User: The target is an ESPR domain-containing protein, possibly just one domain: MTKNQKQQKKKQICKCVGKNAPTVLSPSELALAAVGSKARTALTGVAVAKTMNACVSEVIKYNSLNRL

The starting minibinder has 94 residues: MKEEFKNILNMATEIIDGYYDIKDSVEELVGKEVDIEIAFFPIDEPNQGGIYFIVSLNGKESKSVEYTYSEVVDEEKRKKVIKKLVEMVKELEN

Predicted complex (target, then binder):
Amino acid sequence: MTKNQKQQKKKQICKCVGKNAPTVLSPSELALAAVGSKARTALTGVAVAKTMNACVSEVIKYNSLNRL
Amino acid sequence: MKEEFKNILNMATEIIDGYYDIKDSVEELVGKEVDIEIAFFPIDEPNQGGIYFIVSLNGKESKSVEYTYSEVVDEEKRKKVIKKLVEMVKELEN
């Protein structure tokens, strides 16, 4: 995989993440995050997992891990 | 709310960089292209999560191994991820 191909795939994933990140948390999760930094830090990991699973399948081979 | 979105994007960017460094390093060490599949799952730790890795070669898949976001993002910590994935690729070659 060339340097240019990796950079373009990174851009695709980052654009997808920026587009989807605002929508992956529910209103109740967002309200919980607003009341405390502990709730906010717990939700960051969940939001990353949800967003990356949504975005990675477009760019990185992903399909066999759904069996887990 | 804006800060949370920045944190999500920053973390995602760092994980992506770590993944490609891992893939490049594994392929360099084994001397061929290898499919490295990932998936993400939440864990009960602040600012963290889990990443499953499966390597595939010649129609065979490894078992999965699990590392945290920080183990992929941190340049020193991901060296152990690279070592483990190389072991898994070599097992598939046999």

Where do they meet?

Model: The binder's first helix and first strand cover a mostly helical, hydrophobic surface including target Val17, Val48 and Met52, flanked by Lys6, Lys10 and Arg40. All structures and binding effects here come from computation, not measurement.

User: What does swapping binder threonine 13 to glutamine do? This first-helix residue grazes target Cys14.

Model: Predicted affinity is about the same. Gln13 rests against Cys14, apparently adding little.

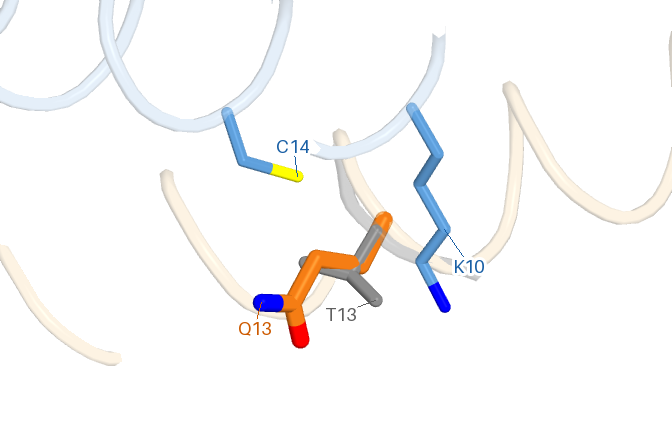
Threonine 13 to glutamine near target Lys10 and Cys14, with the old side chain gray, the new orange and target residues blue. In every panel, a dashed line is a polar contact in that particular model; the discussion ignores those that don't recur across predictions.

User: And asparagine 47 to phenylalanine? This loop residue touches target Thr41, and their backbones hydrogen-bond.

Model: The swap is predicted to be harmless. Phe47 trades those contacts for target Ala42, suggesting an adaptable loop.

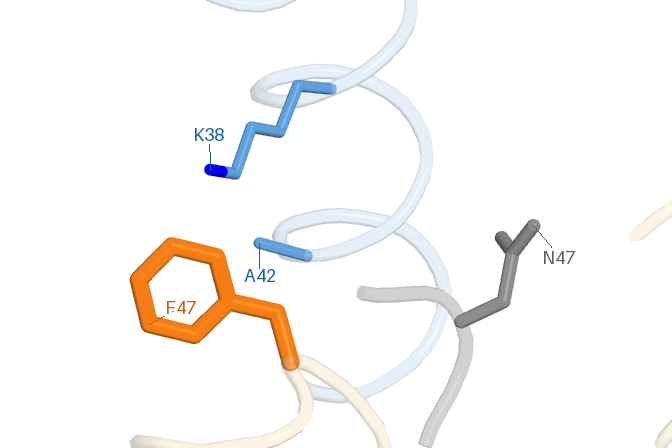
Asparagine 47 to phenylalanine near target Lys38 and Ala42, with the old binder overlaid on the new pose.

User: Glutamate 4 to aspartate? It sits in the first helix, salt-bridged to target Arg40.

Model: This candidate ties with the start in silico. The shorter acid keeps the bridge.

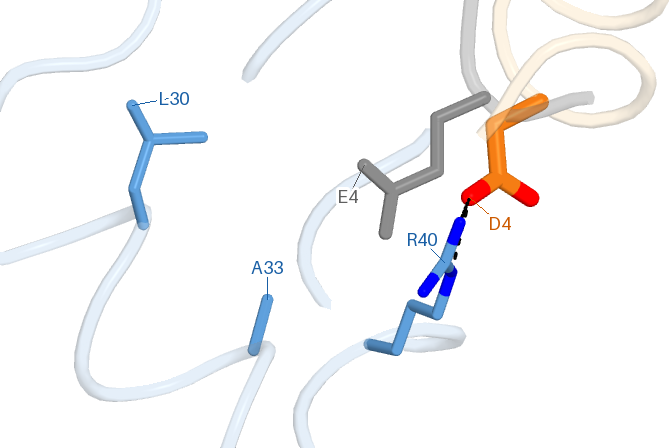
Glutamate 4 to aspartate near target Leu30, Ala33 and Arg40.

User: Isoleucine 16 to glutamate? Midway along that helix, it contacts target Lys10, Ile13 and Met52.

Model: Predicted affinity is far lower, and no reliable pose emerges. Burying a charge among those side chains is probably costly.

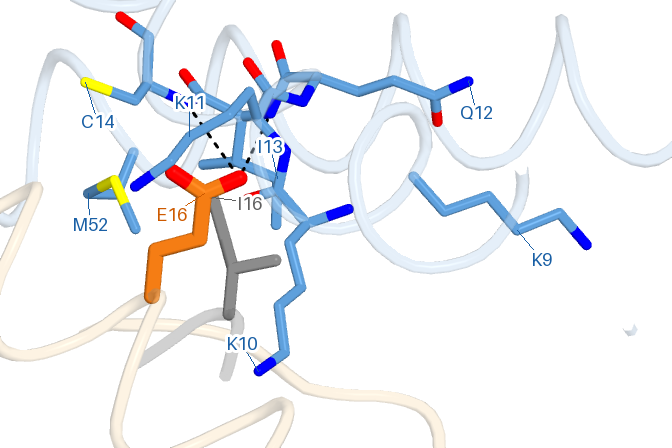
Isoleucine 16 to glutamate near target Lys10, Ile13 and Met52.

User: Tyrosine 52 to valine, in the second strand? The ring lies against target Leu65 and Leu68.

Model: It is expected to neither help nor hurt. Val52 keeps only Leu68, so the ring seems dispensable.

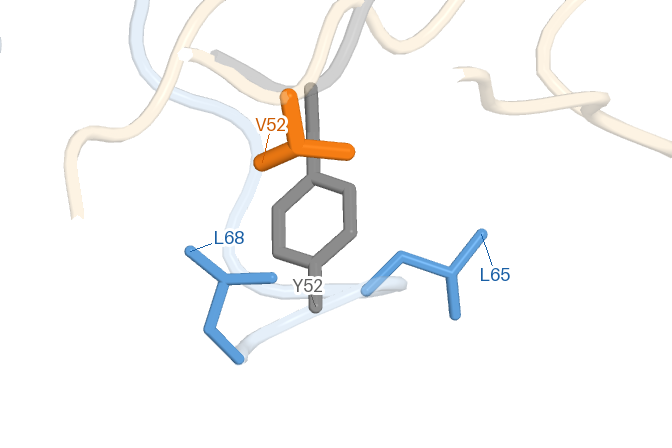
Tyrosine 52 to valine near target Leu65 and Leu68.

User: Asparagine 7 to tyrosine? From the first helix, it just reaches target Thr44.

Model: Predicted affinity holds steady. Tyr7 leans on Thr44, without evident benefit from the fuller contact.

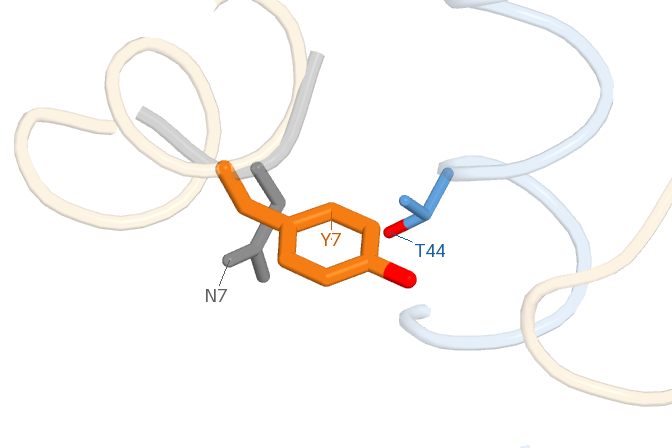
Asparagine 7 to tyrosine beside target Thr44.

User: Phenylalanine 40 to serine? This first-strand residue nestles among target Ala49, Met52, Asn53 and Val56, its backbone hydrogen-bonding to Asn53.

Model: The candidate underperforms in silico, and its placement is uncertain. Small, polar serine probably cannot fill the ring's space.

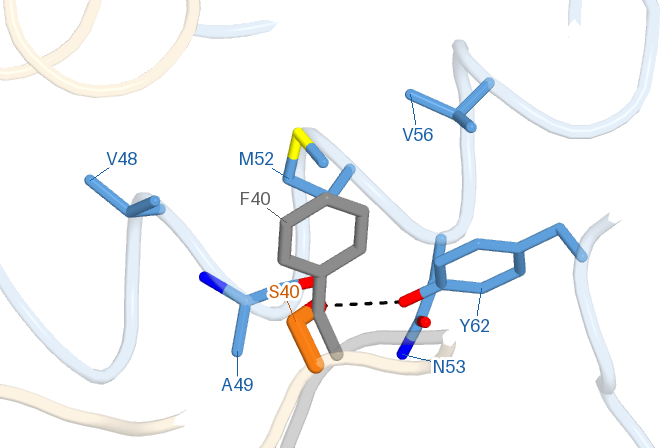
Phenylalanine 40 to serine near target Ala49, Met52, Asn53 and Val56.

User: Tyrosine 19 to proline, where the first helix meets target Ile60?

Model: That is expected to hurt. There is no dependable pose, but proline removes the ring and lacks a backbone amide hydrogen, so it may also distort the helix.

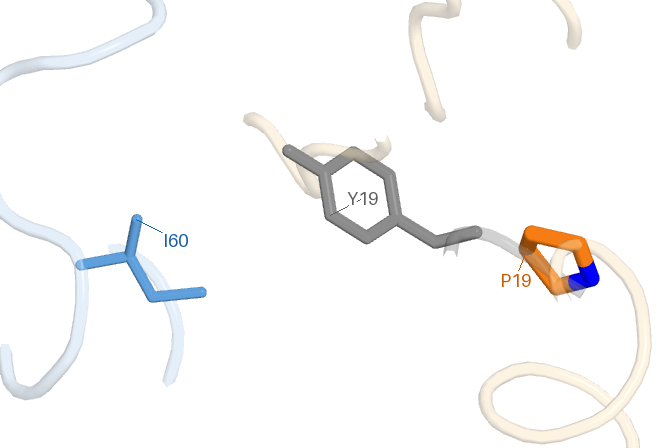
Tyrosine 19 to proline beside target Ile60.

User: Isoleucine 8 to threonine, in the same helix? It touches target Ala21, Ala47 and Val48.

Model: This is predicted to be harmless. Thr8 loses Ala21 but keeps the other two, perhaps because it branches like isoleucine.

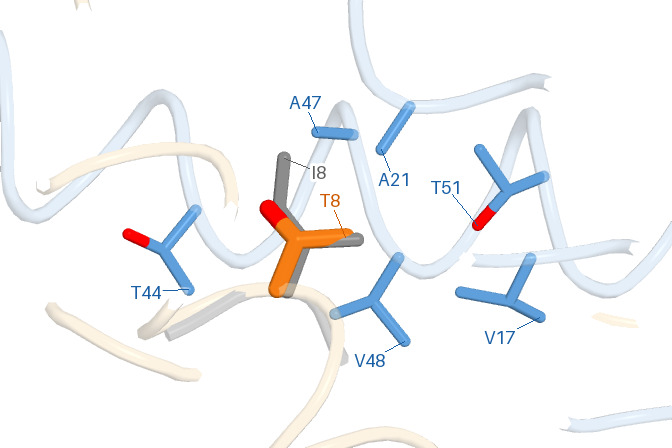
Isoleucine 8 to threonine near target Ala21, Ala47 and Val48.

User: What about glutamate 4 to methionine, replacing the acid paired with target Arg40?

Model: Predicted affinity is far higher, and this candidate replaces the start as the running best. Met4 gives up the salt bridge but still lies along Arg40 and reaches target Ala33 and Leu43. Binder Met1 also gains target Ala33 and Ala34. A flexible, nonpolar chain seems to suit this patch better than either acid.

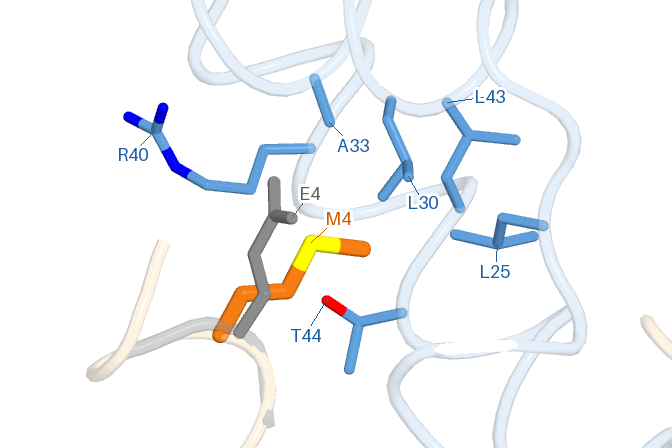
Glutamate 4 to methionine near target Ala33, Arg40 and Leu43.

User: With Met4 kept, isoleucine 38 to tyrosine? This first-strand residue contacts target Ile60.

Model: It matches the running best in silico. Tyr38 meets target Val56 instead, while binder Phe40 loses that contact, possibly an even trade.

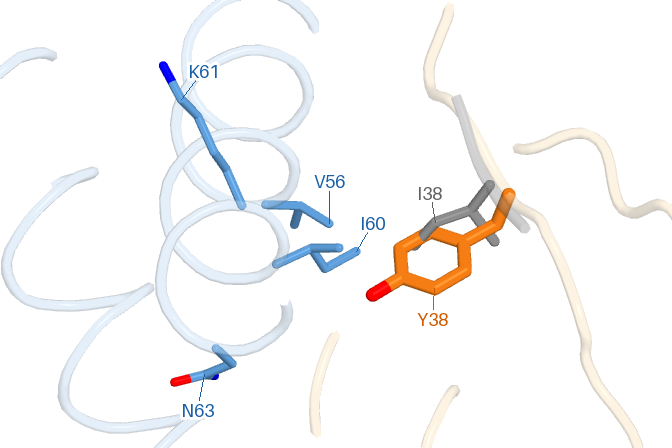
Isoleucine 38 to tyrosine near target Val56 and Ile60.

User: And isoleucine 38 to valine, at that same contact with target Ile60?

Model: Predicted affinity hardly moves. Val38 only skims target Val56, Tyr62 and Asn63, suggesting that close packing here matters little.

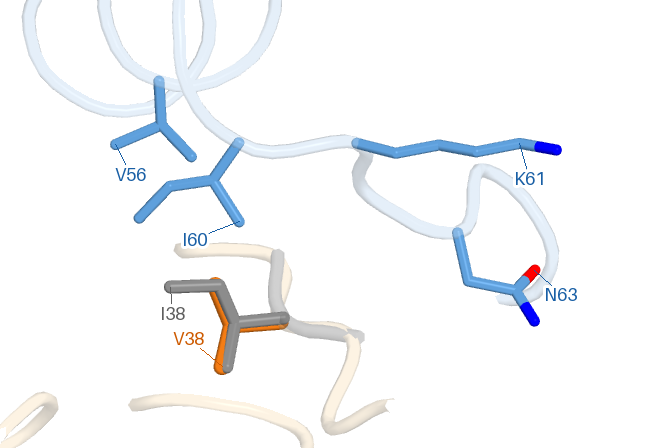
Isoleucine 38 to valine near target Val56, Ile60 and Asn63.

User: Asparagine 47 to aspartate? In the running best, this loop residue has no lasting target contact.

Model: No real change is expected. Asp47 finds no steady partner either, which probably explains why.

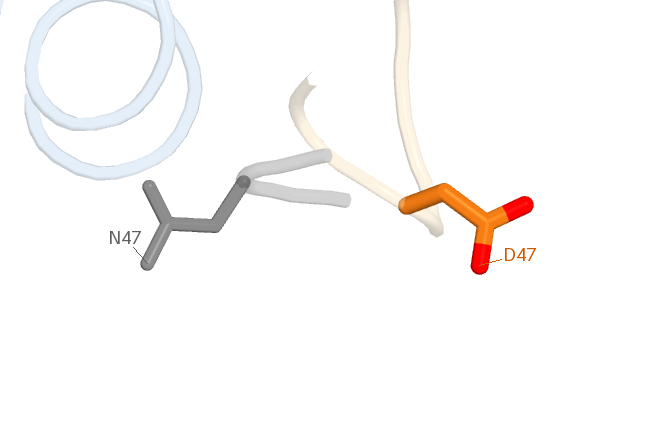
Asparagine 47 to aspartate, with the old binder overlaid on the new pose and no target residue close enough to draw.

User: Phenylalanine 40 to isoleucine? The ring still sits among target Ala49, Met52, Asn53 and Val56.

Model: The swap is predicted to be very harmful, with no trustworthy pose. Hydrophobicity alone seems insufficient: a shorter, branched chain may fit poorly where a flat ring lies.

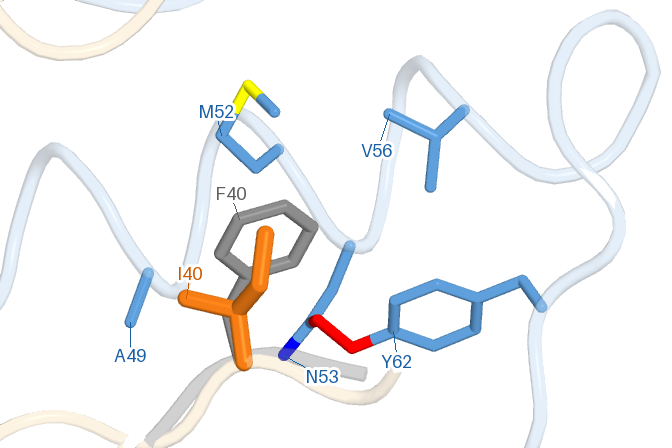
Phenylalanine 40 to isoleucine near target Ala49, Met52, Asn53 and Val56.

User: Glycine 49 to valine? This second-strand residue makes no consistent target contact.

Model: It outperforms in silico and joins Met4 in the running best. Val49 settles against target Val48 and Ala49, although binder Tyr69 loses its contacts with both. Adding a side chain probably covers that hydrophobic surface better, and valine also suits strands.

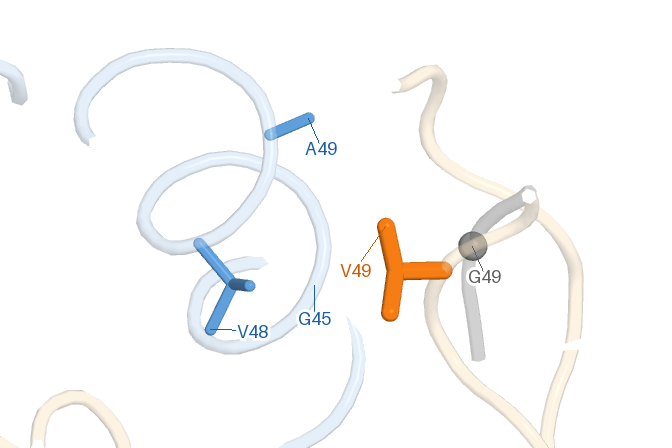
Glycine 49 to valine near target Gly45, Val48 and Ala49.

User: Glutamine 48 to leucine, in the adjoining loop? It touches target Thr41 and hydrogen-bonds to its backbone.

Model: Predicted affinity stays level. Leu48 keeps the contact without the hydrogen bond, which therefore looks optional.

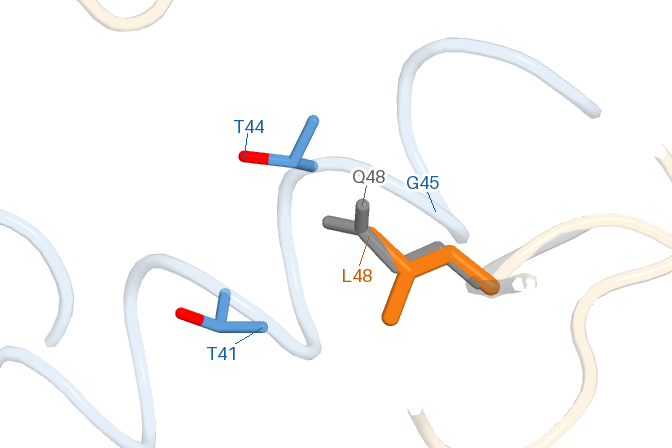
Glutamine 48 to leucine near target Thr41, Thr44 and Gly45.

User: Phenylalanine 40 to proline? It contacts target Ala49, Met52, Asn53 and Val56, with its backbone now bonded to Asn53 and Asn66.

Model: This candidate underperforms badly in silico. Pro40 keeps Ala49, Met52 and the Asn53 hydrogen bond, but loses the rest. The smaller ring probably covers too little and may strain the strand.

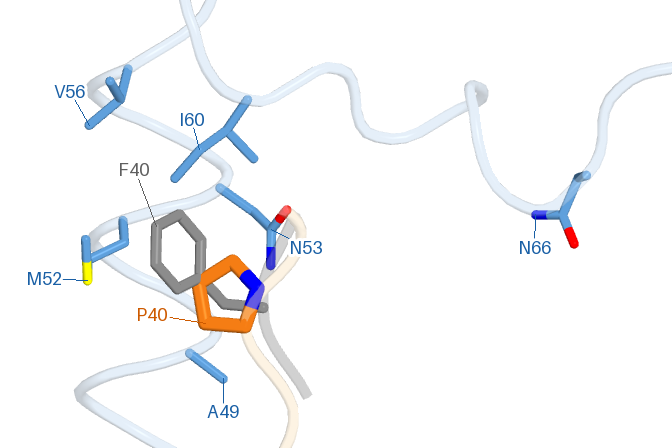
Phenylalanine 40 to proline near target Ala49, Met52, Asn53 and Val56.

User: Threonine 13 to serine? The threonine now brushes target Lys10 and Cys14.

Model: The swap is predicted to be helpful and is carried into the running best. Ser13 hydrogen-bonds to Lys10. Elsewhere, binder Leu9 shifts from target Cys14 to Gly18, and binder Asp35 gains a hydrogen bond to the backbone of target Asn63. The Lys10 bond, which glutamine does not make, may explain the gain, though those other changes could contribute.

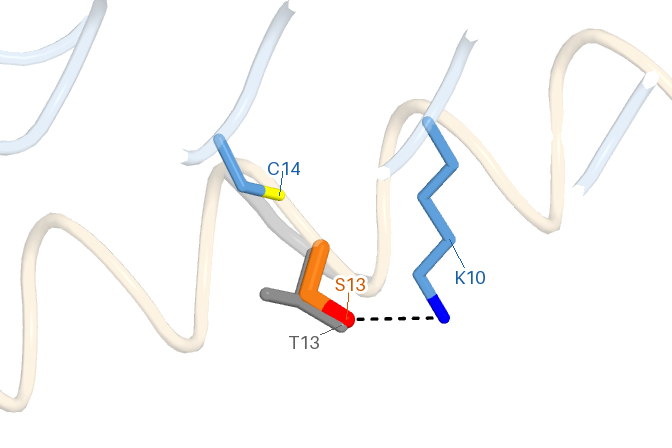
Threonine 13 to serine near target Lys10 and Cys14.

User: Phenylalanine 40 to asparagine? The ring's partners remain target Ala49, Met52, Asn53 and Val56.

Model: Predicted affinity is lower. The binder shifts, leaving Asn40 scarcely touching Asn53, while binder Phe41 moves onto target Ala49 and Met52. That patch seems to favor an aromatic ring, but the neighbor does not make up the loss.

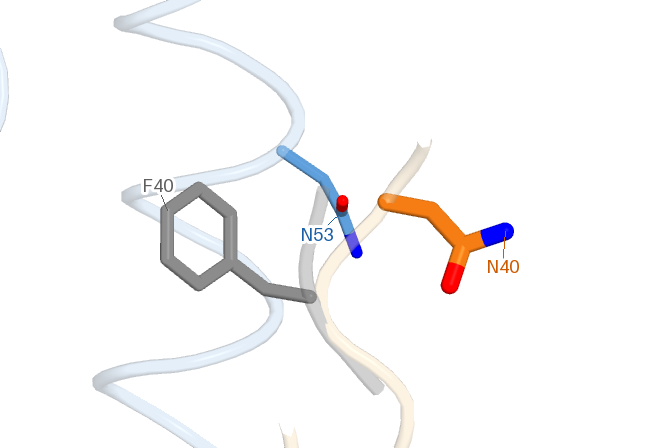
Phenylalanine 40 to asparagine near target Asn53, with the old binder overlaid on the new pose.

User: Which candidate ranks highest overall?

Model: The one combining glutamate 4 to methionine, glycine 49 to valine and threonine 13 to serine: MKEMFKNILNMASEIIDGYYDIKDSVEELVGKEVDIEIAFFPIDEPNQVGIYFIVSLNGKESKSVEYTYSEVVDEEKRKKVIKKLVEMVKELEN

Its predicted affinity is far higher than the start's, and its interface is modelled with confidence.

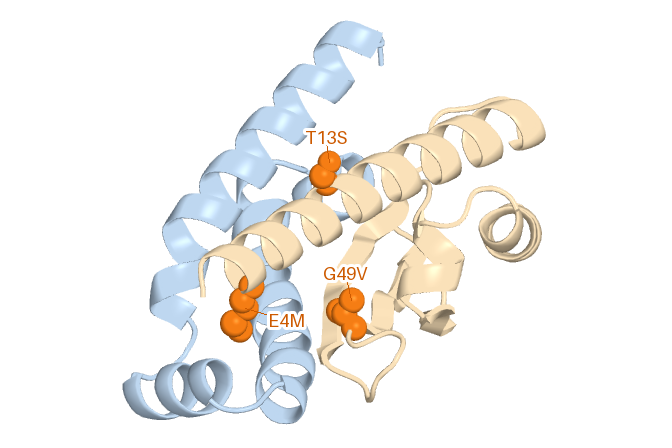
The whole final complex, with the target pale blue, the binder pale orange and side chains that differ from the start as orange spheres.

User: So what does this target want from a binder?

Model: The predictions favor well-fitted nonpolar side chains around target Met52: aromatic Phe40 from the binder's first strand and aliphatic Ile16 from its first helix. They also favor a long nonpolar chain at binder position 4 against target Ala33, Arg40 and Leu43, valine at 49 against target Val48 and Ala49, and a small hydrogen-bonding serine at 13 beside target Lys10.

Binder positions 7, 8, 38, 47, 48 and 52 tolerate the swaps tried, with no predicted gain. The changes to avoid, as modelled, are an acid at 16, proline in the helix at 19, and replacing the aromatic ring at 40, even with hydrophobic isoleucine.